Substitutions in a nanobody against a DUF4259 domain-containing protein

The target is a DUF4259 domain-containing protein from Planctomycetes bacterium Pan216, possibly a single domain of it. Its site is an acidic surface formed by several helices, the N-terminal segment and nearby loops. All structures and binding outcomes here were predicted computationally, not measured.

Target sequence: MGTWGVENFENDDALDWVLDLEKAKDESVLVEAFDQFEKGDEEDPAGAGDCALAAAEVVAALKGNPPEDCPEEVSTWIKGRPAPPTAIVEQARRVTQQILEKSETRDLWAESEYFDAWQKTIGDLLQRLE

Starting nanobody (119 residues): QVQLVESGGGLVQAGGSLRLSCAASGIISRIYRMGWYRQAPGKERELVAGIYRRSGRTYYADSVKGRFTISRDNAKNTVYLQMNSLKPEDTAVYYCAAAERGPLGKEYWGQGTQVTVSS

Here is the predicted structure of the unmutated complex.
């Protein structure tokens, strides 16, 4: 099973994307994830949503507001890096809000008994991005 | 709904090669990985190889690593398994599988294709 919880790093798309984060020299890897989701372009819209939510979690963590179970690889990448530019925080919030309101990622969760818990997870991320 | 159709199985001598194909059709937009499993008589179905749709990263069972290669052709929604240096213990029915992302984790299976490796 490629998804094992409602948190934004509890799926294979997110953890596979973290492998790309580990190689990244700067925040462009975050913007790329947001841009890929915002293009609306897809063979793989739910995967783009999963990667964008992982990137938004990294933005929140760079602001000092990491998730409770932040992957060690993300924590390591963040060390010594500056707070994210306002434009990136705004993009992360915009993308996260759009995923919550209308996305293939949302539709997959809405088919399950975990939808309310997932919505709470995304709402928490939005708060941590303020 | 997703349908998977395997092809390319057959009889081959040890040391030989075969290439399996798996064509996917239907609503494939939720599929995040595809792969191959095999089942020999009296044994449980086991993983052979898989590929993640988004990243293209691949993974293999230890028993086939270095001999088998999984690949994809996104335009055809097809994955391939190139099997080289075949051994009699590779004899099995090979099944294509696809998995949906999300909490429900739906899986789809082909009907299987027989691979027989003679000594």
């Amino acid at each position: 099973m490629g998804t094992w919880g409602v948190e934004n790093f509890e799926n294979d798309d997110a953890l596979d994307w973290v492998l790309d984060l580990e190689k990244a020299k700067d925040e462009s890897v975050l913007v790329e994830a947001f841009d890929q989701f915002e293009k609306g372009d897809e063979e793989d819209p739910a995967g783009a949503g999963d990667c964008a939510l992982a990137a938004a979690e990294v933005v929140a963590a760079l602001k000092g507001n990491p998730p409770e179970d932040c992957p060690e690889e993300v924590s390591t990448w963040i060390k010594g890096r500056p707070a994210p530019p306002t434009a990136i925080v705004e993009q992360a919030r915009r993308v996260t809000q759009q995923i919550l309101e209308k996305s293939e990622t949302r539709d997959l969760w809405a088919e399950s008994e975990y939808f309310d818990a997932w919505q709470k997870t995304i709402g928490d991320l939005l708060q941590r991005l303020e | 709904q997703v349908q998977l159709v395997e092809s390319g199985g057959g009889l081959v001598q040890a040391g030989g090669s075969l290439r399996l194909s798996c064509a996917a059709s239907g609503i494939i937009s939720r599929i995040y990985r595809m792969g191959w499993y095999r089942q020999a008589p009296g044994k449980e179905r086991e993983l052979v190889a898989g590929i993640y749709r988004r990243s293209g990263r691949t993974y293999y069972a230890d028993s086939v690593k270095g001999r088998f290669t999984i690949s994809r052709d996104n335009a055809k929604n097809t994955v391939y398994l190139q099997m080289n240096s075949l051994k009699p213990e590779d004899t099995a029915v090979y099944y294509c599988a696809a998995a949906e992302r999300g909490p429900l984790g739906k899986e789809y299976w082909g009907q299987g294709t027989q691979v027989t490796v003679s000594s």

Positions run sequentially along each chain, without antibody numbering. Substitutions were always in the nanobody, and the contact partners named are the target's. Each variant was built on and compared with the running best, initially the starting design.

1. The first variant combined Y to W at position 52 with S to W at position 55, both in CDR2. Y52 had rested against the target's D12, and S55 had hydrogen-bonded to D16. Predicted affinity decreased sharply, and no reliable binding arrangement emerged. The bulky indoles may have crowded this acidic helix, and the variant was dropped.

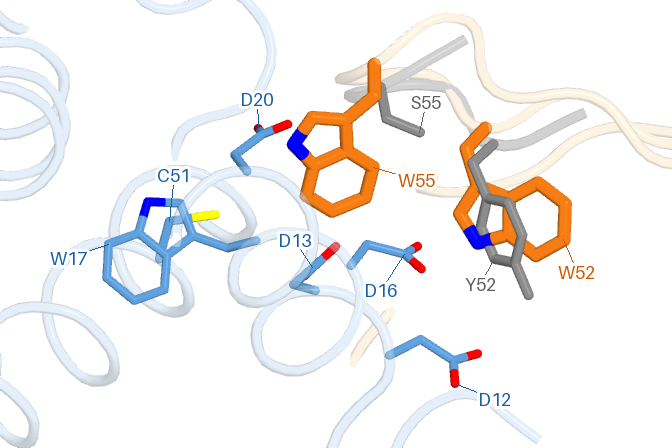
The substitutions at 52 and 55 near target D12, D16 and W17, with old side chains gray, new ones orange and target residues blue. Each close-up shows one of several predicted models, with close polar atoms joined by dashes; the text follows the consensus of the predictions, so the two can differ.

2. Next came Y to N at position 32, R to H at position 101 and G to D at position 102. Y32 had contacted the target's D12 and hydrogen-bonded to the G2 backbone. In CDR3, R101 had formed salt bridges with D13 and D44, and the G102 backbone had bonded to T3. This was expected to be a far weaker binder, with no dependable pose. Removing positive charge while adding negative charge probably suited the acidic site poorly.

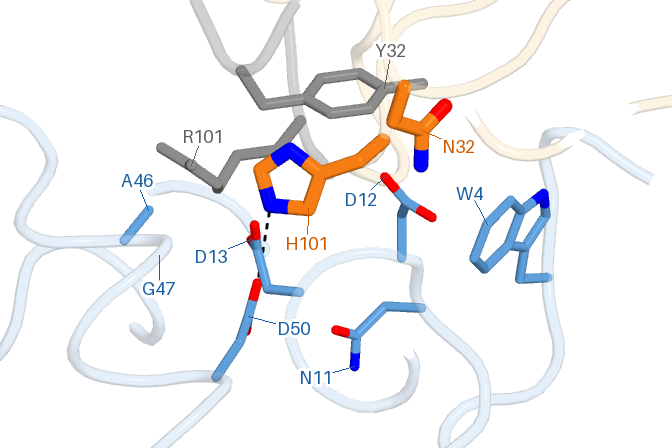
The substitutions at 32 and 101 among target D12, D13 and D50.

3. This variant carried R to I at position 101 and L to F at position 104. Besides its salt bridges, R101 had lain against the target's A46, G47 and L108, while L104 had only grazed E111 and S112. The pair was predicted to destabilize the complex greatly, leaving its geometry uncertain. Isoleucine cannot pair with aspartates, a plausible cause, though the phenylalanine may have contributed.

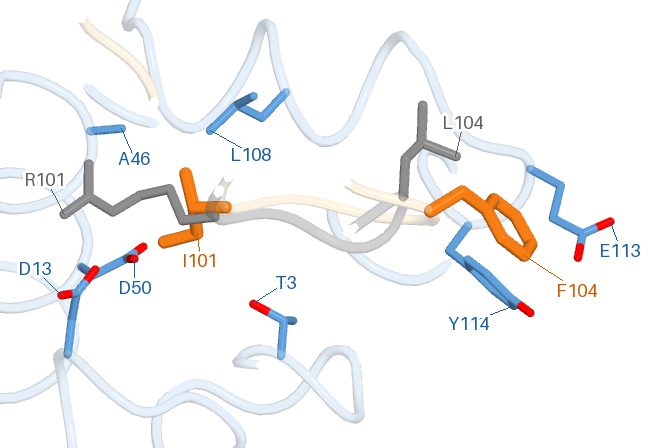
The substitutions at 101 and 104, overlaid on the earlier pose, near target D13, L108 and Y114.

4. In CDR2, S to H at position 55 accompanied R to N at position 57. Both old residues had engaged the target's D16, S55 by a hydrogen bond and R57 by a salt bridge, and R57 had also touched L19. Binding was predicted to weaken severely, and the nanobody could not be placed with confidence. The hold on D16 had probably been undermined.

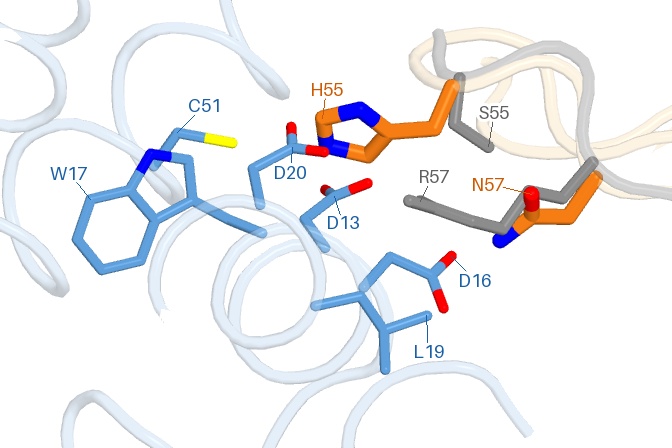
The substitutions at 55 and 57 beside target D16, L19 and D20.

5. The substitutions were S to Y at position 55, G to T at position 102 and P to V at position 103. S55 had bonded to the target's D16 and G102 to T3, while P103 had nestled against W109 and S112. A large decrease in predicted affinity followed, without a credible pose. Replacing a glycine-proline pair with beta-branched residues may have reshaped CDR3, but the tyrosine was also a suspect.

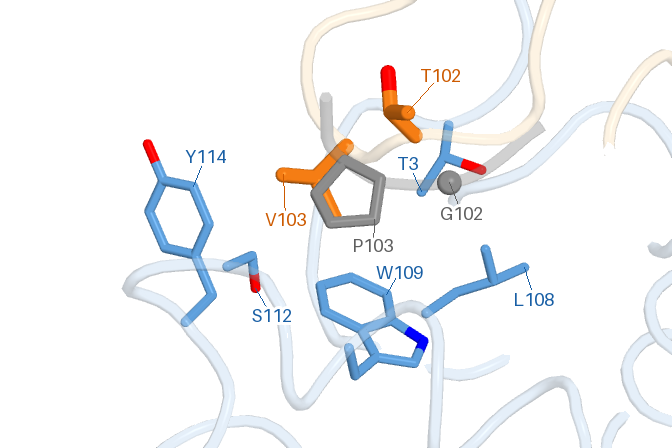
The substitutions at 102 and 103 near target T3, W109 and S112.

6. Still on the starting design, this variant made R to K at position 33, Y to F at position 52 and A to R at position 99. R33 had brushed the target's M1 and D12, Y52 had leaned on D12, and A99 had no consistent partner. Predicted affinity increased, making this the running best. K33 formed a salt bridge with D12, F52 lay against D16, and R99 lightly touched M1, although Y32 lost its bond to G2. Better charge pairing may have helped, but no substitution was tested alone.

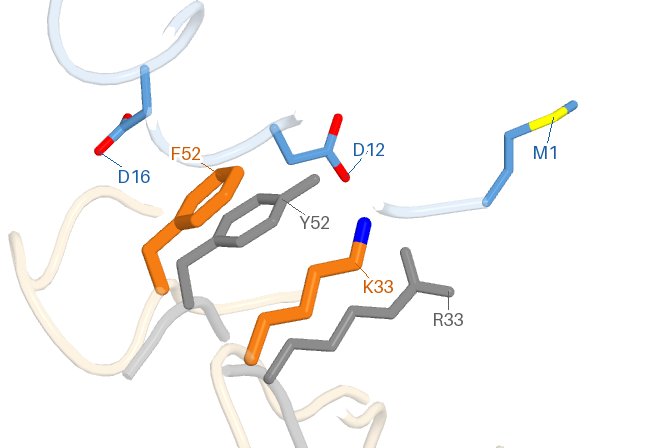
The substitutions at 33 and 52 with target M1, D12 and D16.

7. On that background came Y to D at position 32, F to L at position 52 and P to G at position 103. Y32 had touched the target's G2 and hydrogen-bonded to D12, F52 had contacted D16, and P103 had met W109 and S112. The result was expected to be a much weaker binder and had no trustworthy pose. An aspartate near D12 could have been repelled, and glycine could have loosened CDR3.

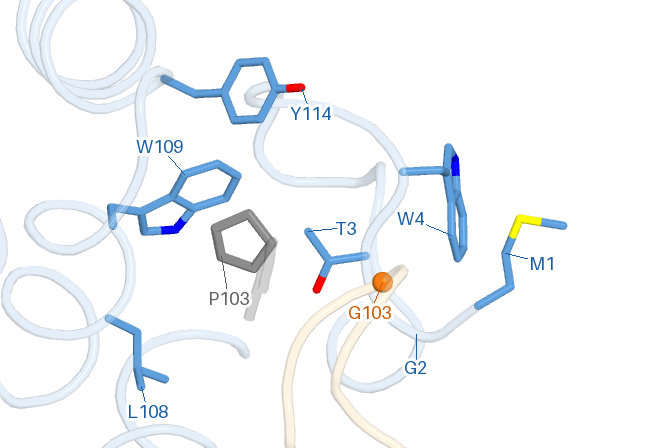
The substitution at 103, superposed on the earlier pose, near target W4, L108 and W109.

8. Here R to Y at position 101 was paired with G to T at position 102. In the running best, R101 had bridged the target's D13, D44 and D50, and G102 had kept its backbone bond to T3. These substitutions were predicted to weaken binding drastically, and no convincing complex formed. Tyrosine offered no charge to the aspartate cluster, and threonine may have strained the turn.

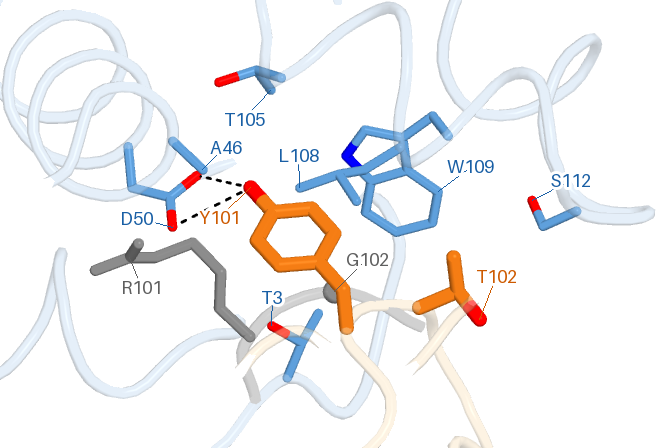
The substitutions at 101 and 102 among target T3, D50 and L108.

9. This variant brought together R to N at position 57, R to H at position 101 and P to S at position 103. R57 had paired with the target's D16 and D20, despite the like charge of nearby K23. R101 had occupied the aspartate cluster, and P103 had sat against W109. Predicted affinity fell steeply, with the pose unresolved. Losing arginines in both loops probably removed much of the electrostatic attraction.

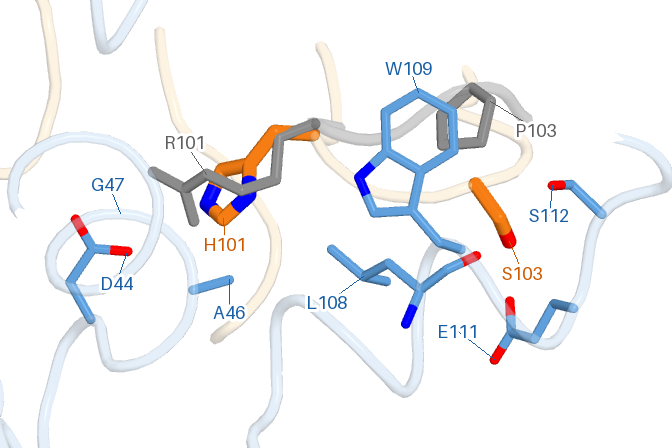
The substitutions at 101 and 103, placed on the earlier pose, near target D44, L108 and W109.

10. In CDR1, S to P at position 29 joined Y to S at position 32. S29 had skimmed the target's E43, while Y32 had contacted G2 and bonded to D12. This was expected to be a much stronger binder and became the running best. P29 only brushed E43 and D44, and S32 kept a hydrogen bond to D12. Elsewhere, K33 settled against D12, and R99 gained contact with G2 and a bond to the M1 backbone. Removing the ring may have made room for R99, and proline may have stiffened the loop. The earlier variants with N32 or D32 also lacked the ring, but carried other substitutions.

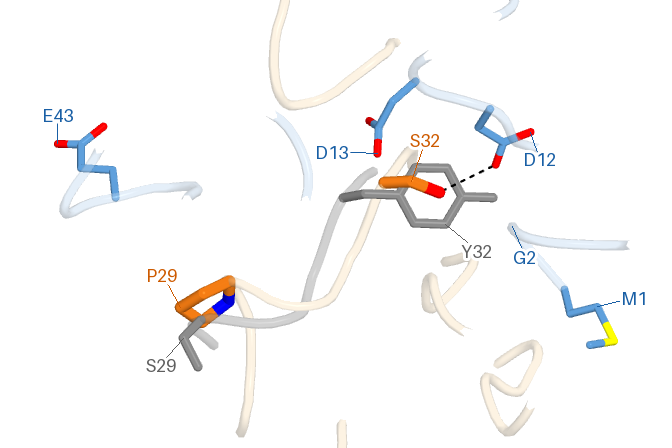
The substitutions at 29 and 32 near target G2, D12 and E43.

11. The updated design received P to A at position 103 and E to Y at position 107. P103 had fitted against the target's L108, W109 and S112, and E107 had hydrogen-bonded to the M1 backbone. The complex was predicted to be strongly destabilized, with no reliable pose. Loss of proline's rigidity, of the bond to the N-terminus, or of both could have been responsible.

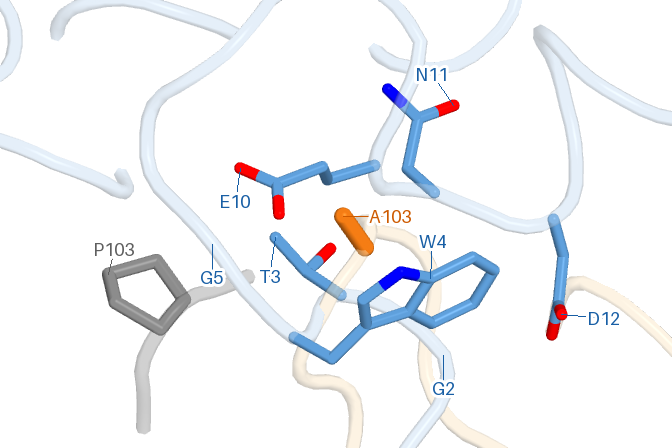
The substitution at 103, mapped onto the earlier pose, with target T3, W4 and N11.

12. Next were S to I at position 55 and G to A at position 102, whose old residues had hydrogen-bonded to the target's D16 and T3, respectively. Predicted affinity decreased greatly. I55 merely rested on D16, and A102 touched W4 and W109 without the T3 bond. The nanobody's R54 also lost its salt bridges to D41 and D44, and R99 its bond to M1. The new nonpolar contacts apparently did not repay the polar ones lost.

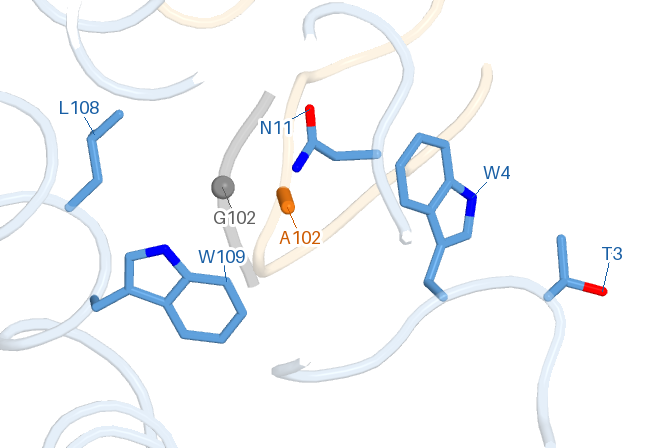
The substitution at 102 beside target T3, W4 and W109.

13. CDR3 took E to Q at position 100, G to H at position 102 and E to S at position 107. The E100 backbone had bonded to the target's G2 backbone, G102 to T3, and E107 to M1. The variant was expected to be a weaker binder. The pose shifted, with H102 reaching W4, N11 and W109 and hydrogen-bonding to D50, which R101 also bridged. However, Q100 had no stable contact and S107 scarcely reached M1, so releasing the target's N-terminal segment probably outweighed those gains.

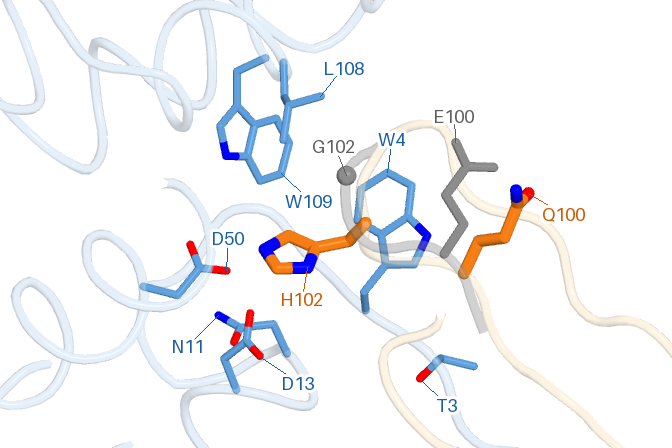
The substitutions at 100 and 102 among target T3, W4, D50 and W109.

14. This variant combined K to G at position 33, R to N at position 54 and G to P at position 102. K33 had paired with the target's D12, R54 with D41 and D44, and G102 had bonded to T3. Binding was predicted to weaken substantially. In a shifted pose, the G33 backbone bonded to D12, N54 bonded to D44, and P102 touched W4, N11 and W109. The nanobody's R99 and E100 lost their bonds to M1 and G2. Neutral hydrogen bonds were probably poor replacements for the salt bridges, and proline may have distorted the turn.

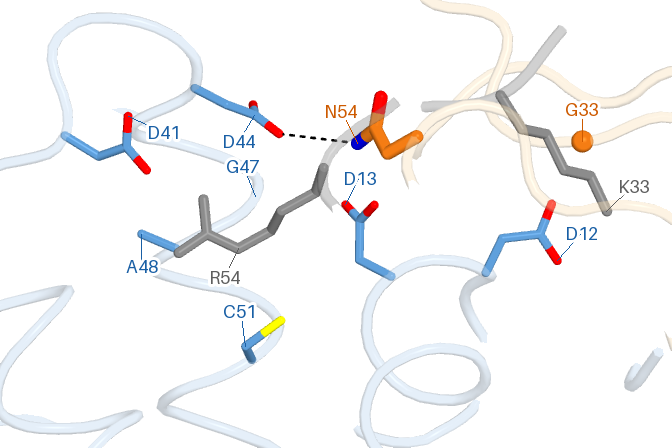
The substitutions at 33 and 54 near target D12, D41 and D44.

15. Asparagines entered CDR2 through F to N at position 52 and R to N at position 54. F52 had covered the target's D12 and D16, while R54 had lain along G47 and A48 and bridged D41 and D44. Predicted affinity decreased. N52 touched only D16 and N54 only G47. New bonds from the nanobody's Y59 to D16 and N74 to E43 seemingly could not offset the missing charge and ring.

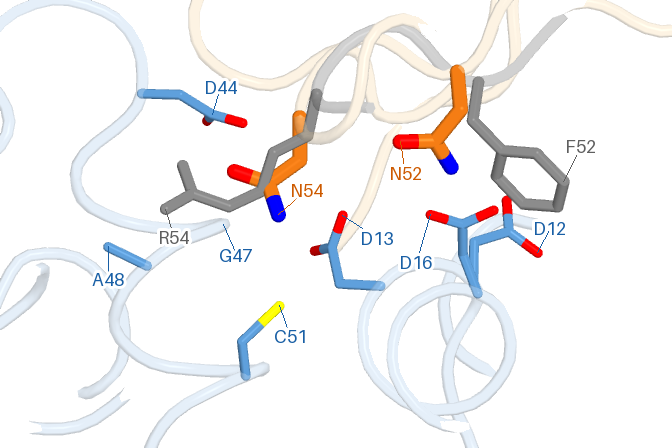
The substitutions at 52 and 54 with target D12, D16, D44 and G47.

16. This variant carried R to Y at position 30 and F to L at position 52. R30 had leaned on the target's L108 and formed a salt bridge with E111, and F52 had spanned D12 and D16. The pair was predicted to weaken binding. Y30 contacted A46 and L108 and hydrogen-bonded to E104, but the E111 bridge was gone, and L52 reached only D16. Either loss could have explained the decline.

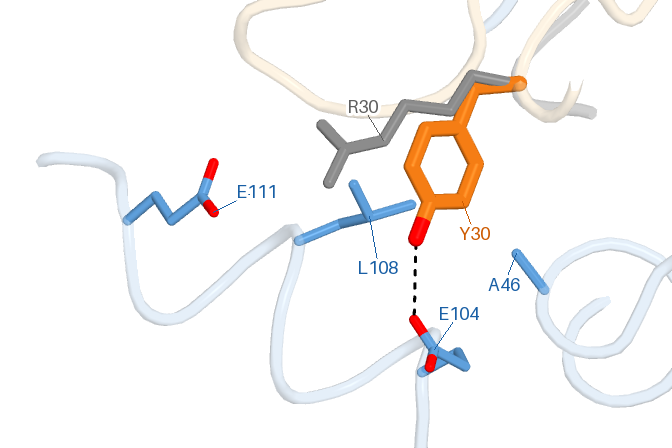
The substitution at 30 among target A46, E104, L108 and E111.

The best design overall was variant 10, expected to be a far stronger binder than the start, with a confidently modelled interface. It carried P29, S32, K33, F52 and R99.

Final sequence: QVQLVESGGGLVQAGGSLRLSCAASGIIPRISKMGWYRQAPGKERELVAGIFRRSGRTYYADSVKGRFTISRDNAKNTVYLQMNSLKPEDTAVYYCAARERGPLGKEYWGQGTQVTVSS

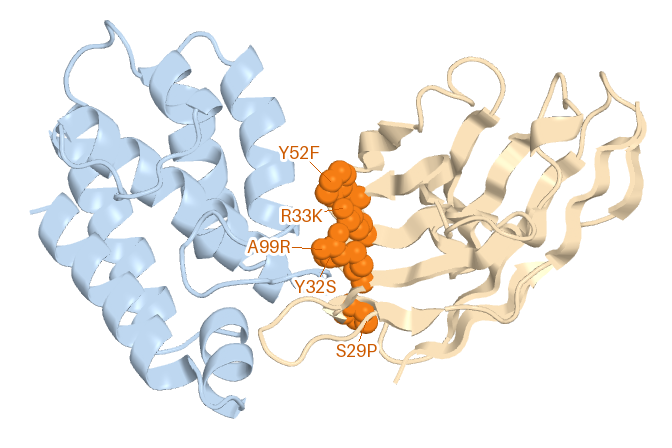
The final complex, with the target pale blue, the nanobody pale orange and side chains differing from the start as orange spheres.

Because substitutions came in groups, the preference at any single position remains an inference. The predictions favor long, positively charged nanobody side chains facing the target's carboxylates: R30 at E111, K33 and R99 at D12, R54 at D41 and D44, R57 at D16 and D20, and R101 at D13 and D44. They also favor serines at 32 and 55, hydrogen-bonding to the target's D12 and D16, with phenylalanine at 52 lying across both.

In CDR3, they favor E107, E100 and G102 bonding to the target's M1, G2 and T3, with P103 against L108, W109 and S112. The things to avoid are neutral replacements for the charged anchors, larger side chains at 55, and disturbing the glycine-proline pair, even when a substitution adds contacts.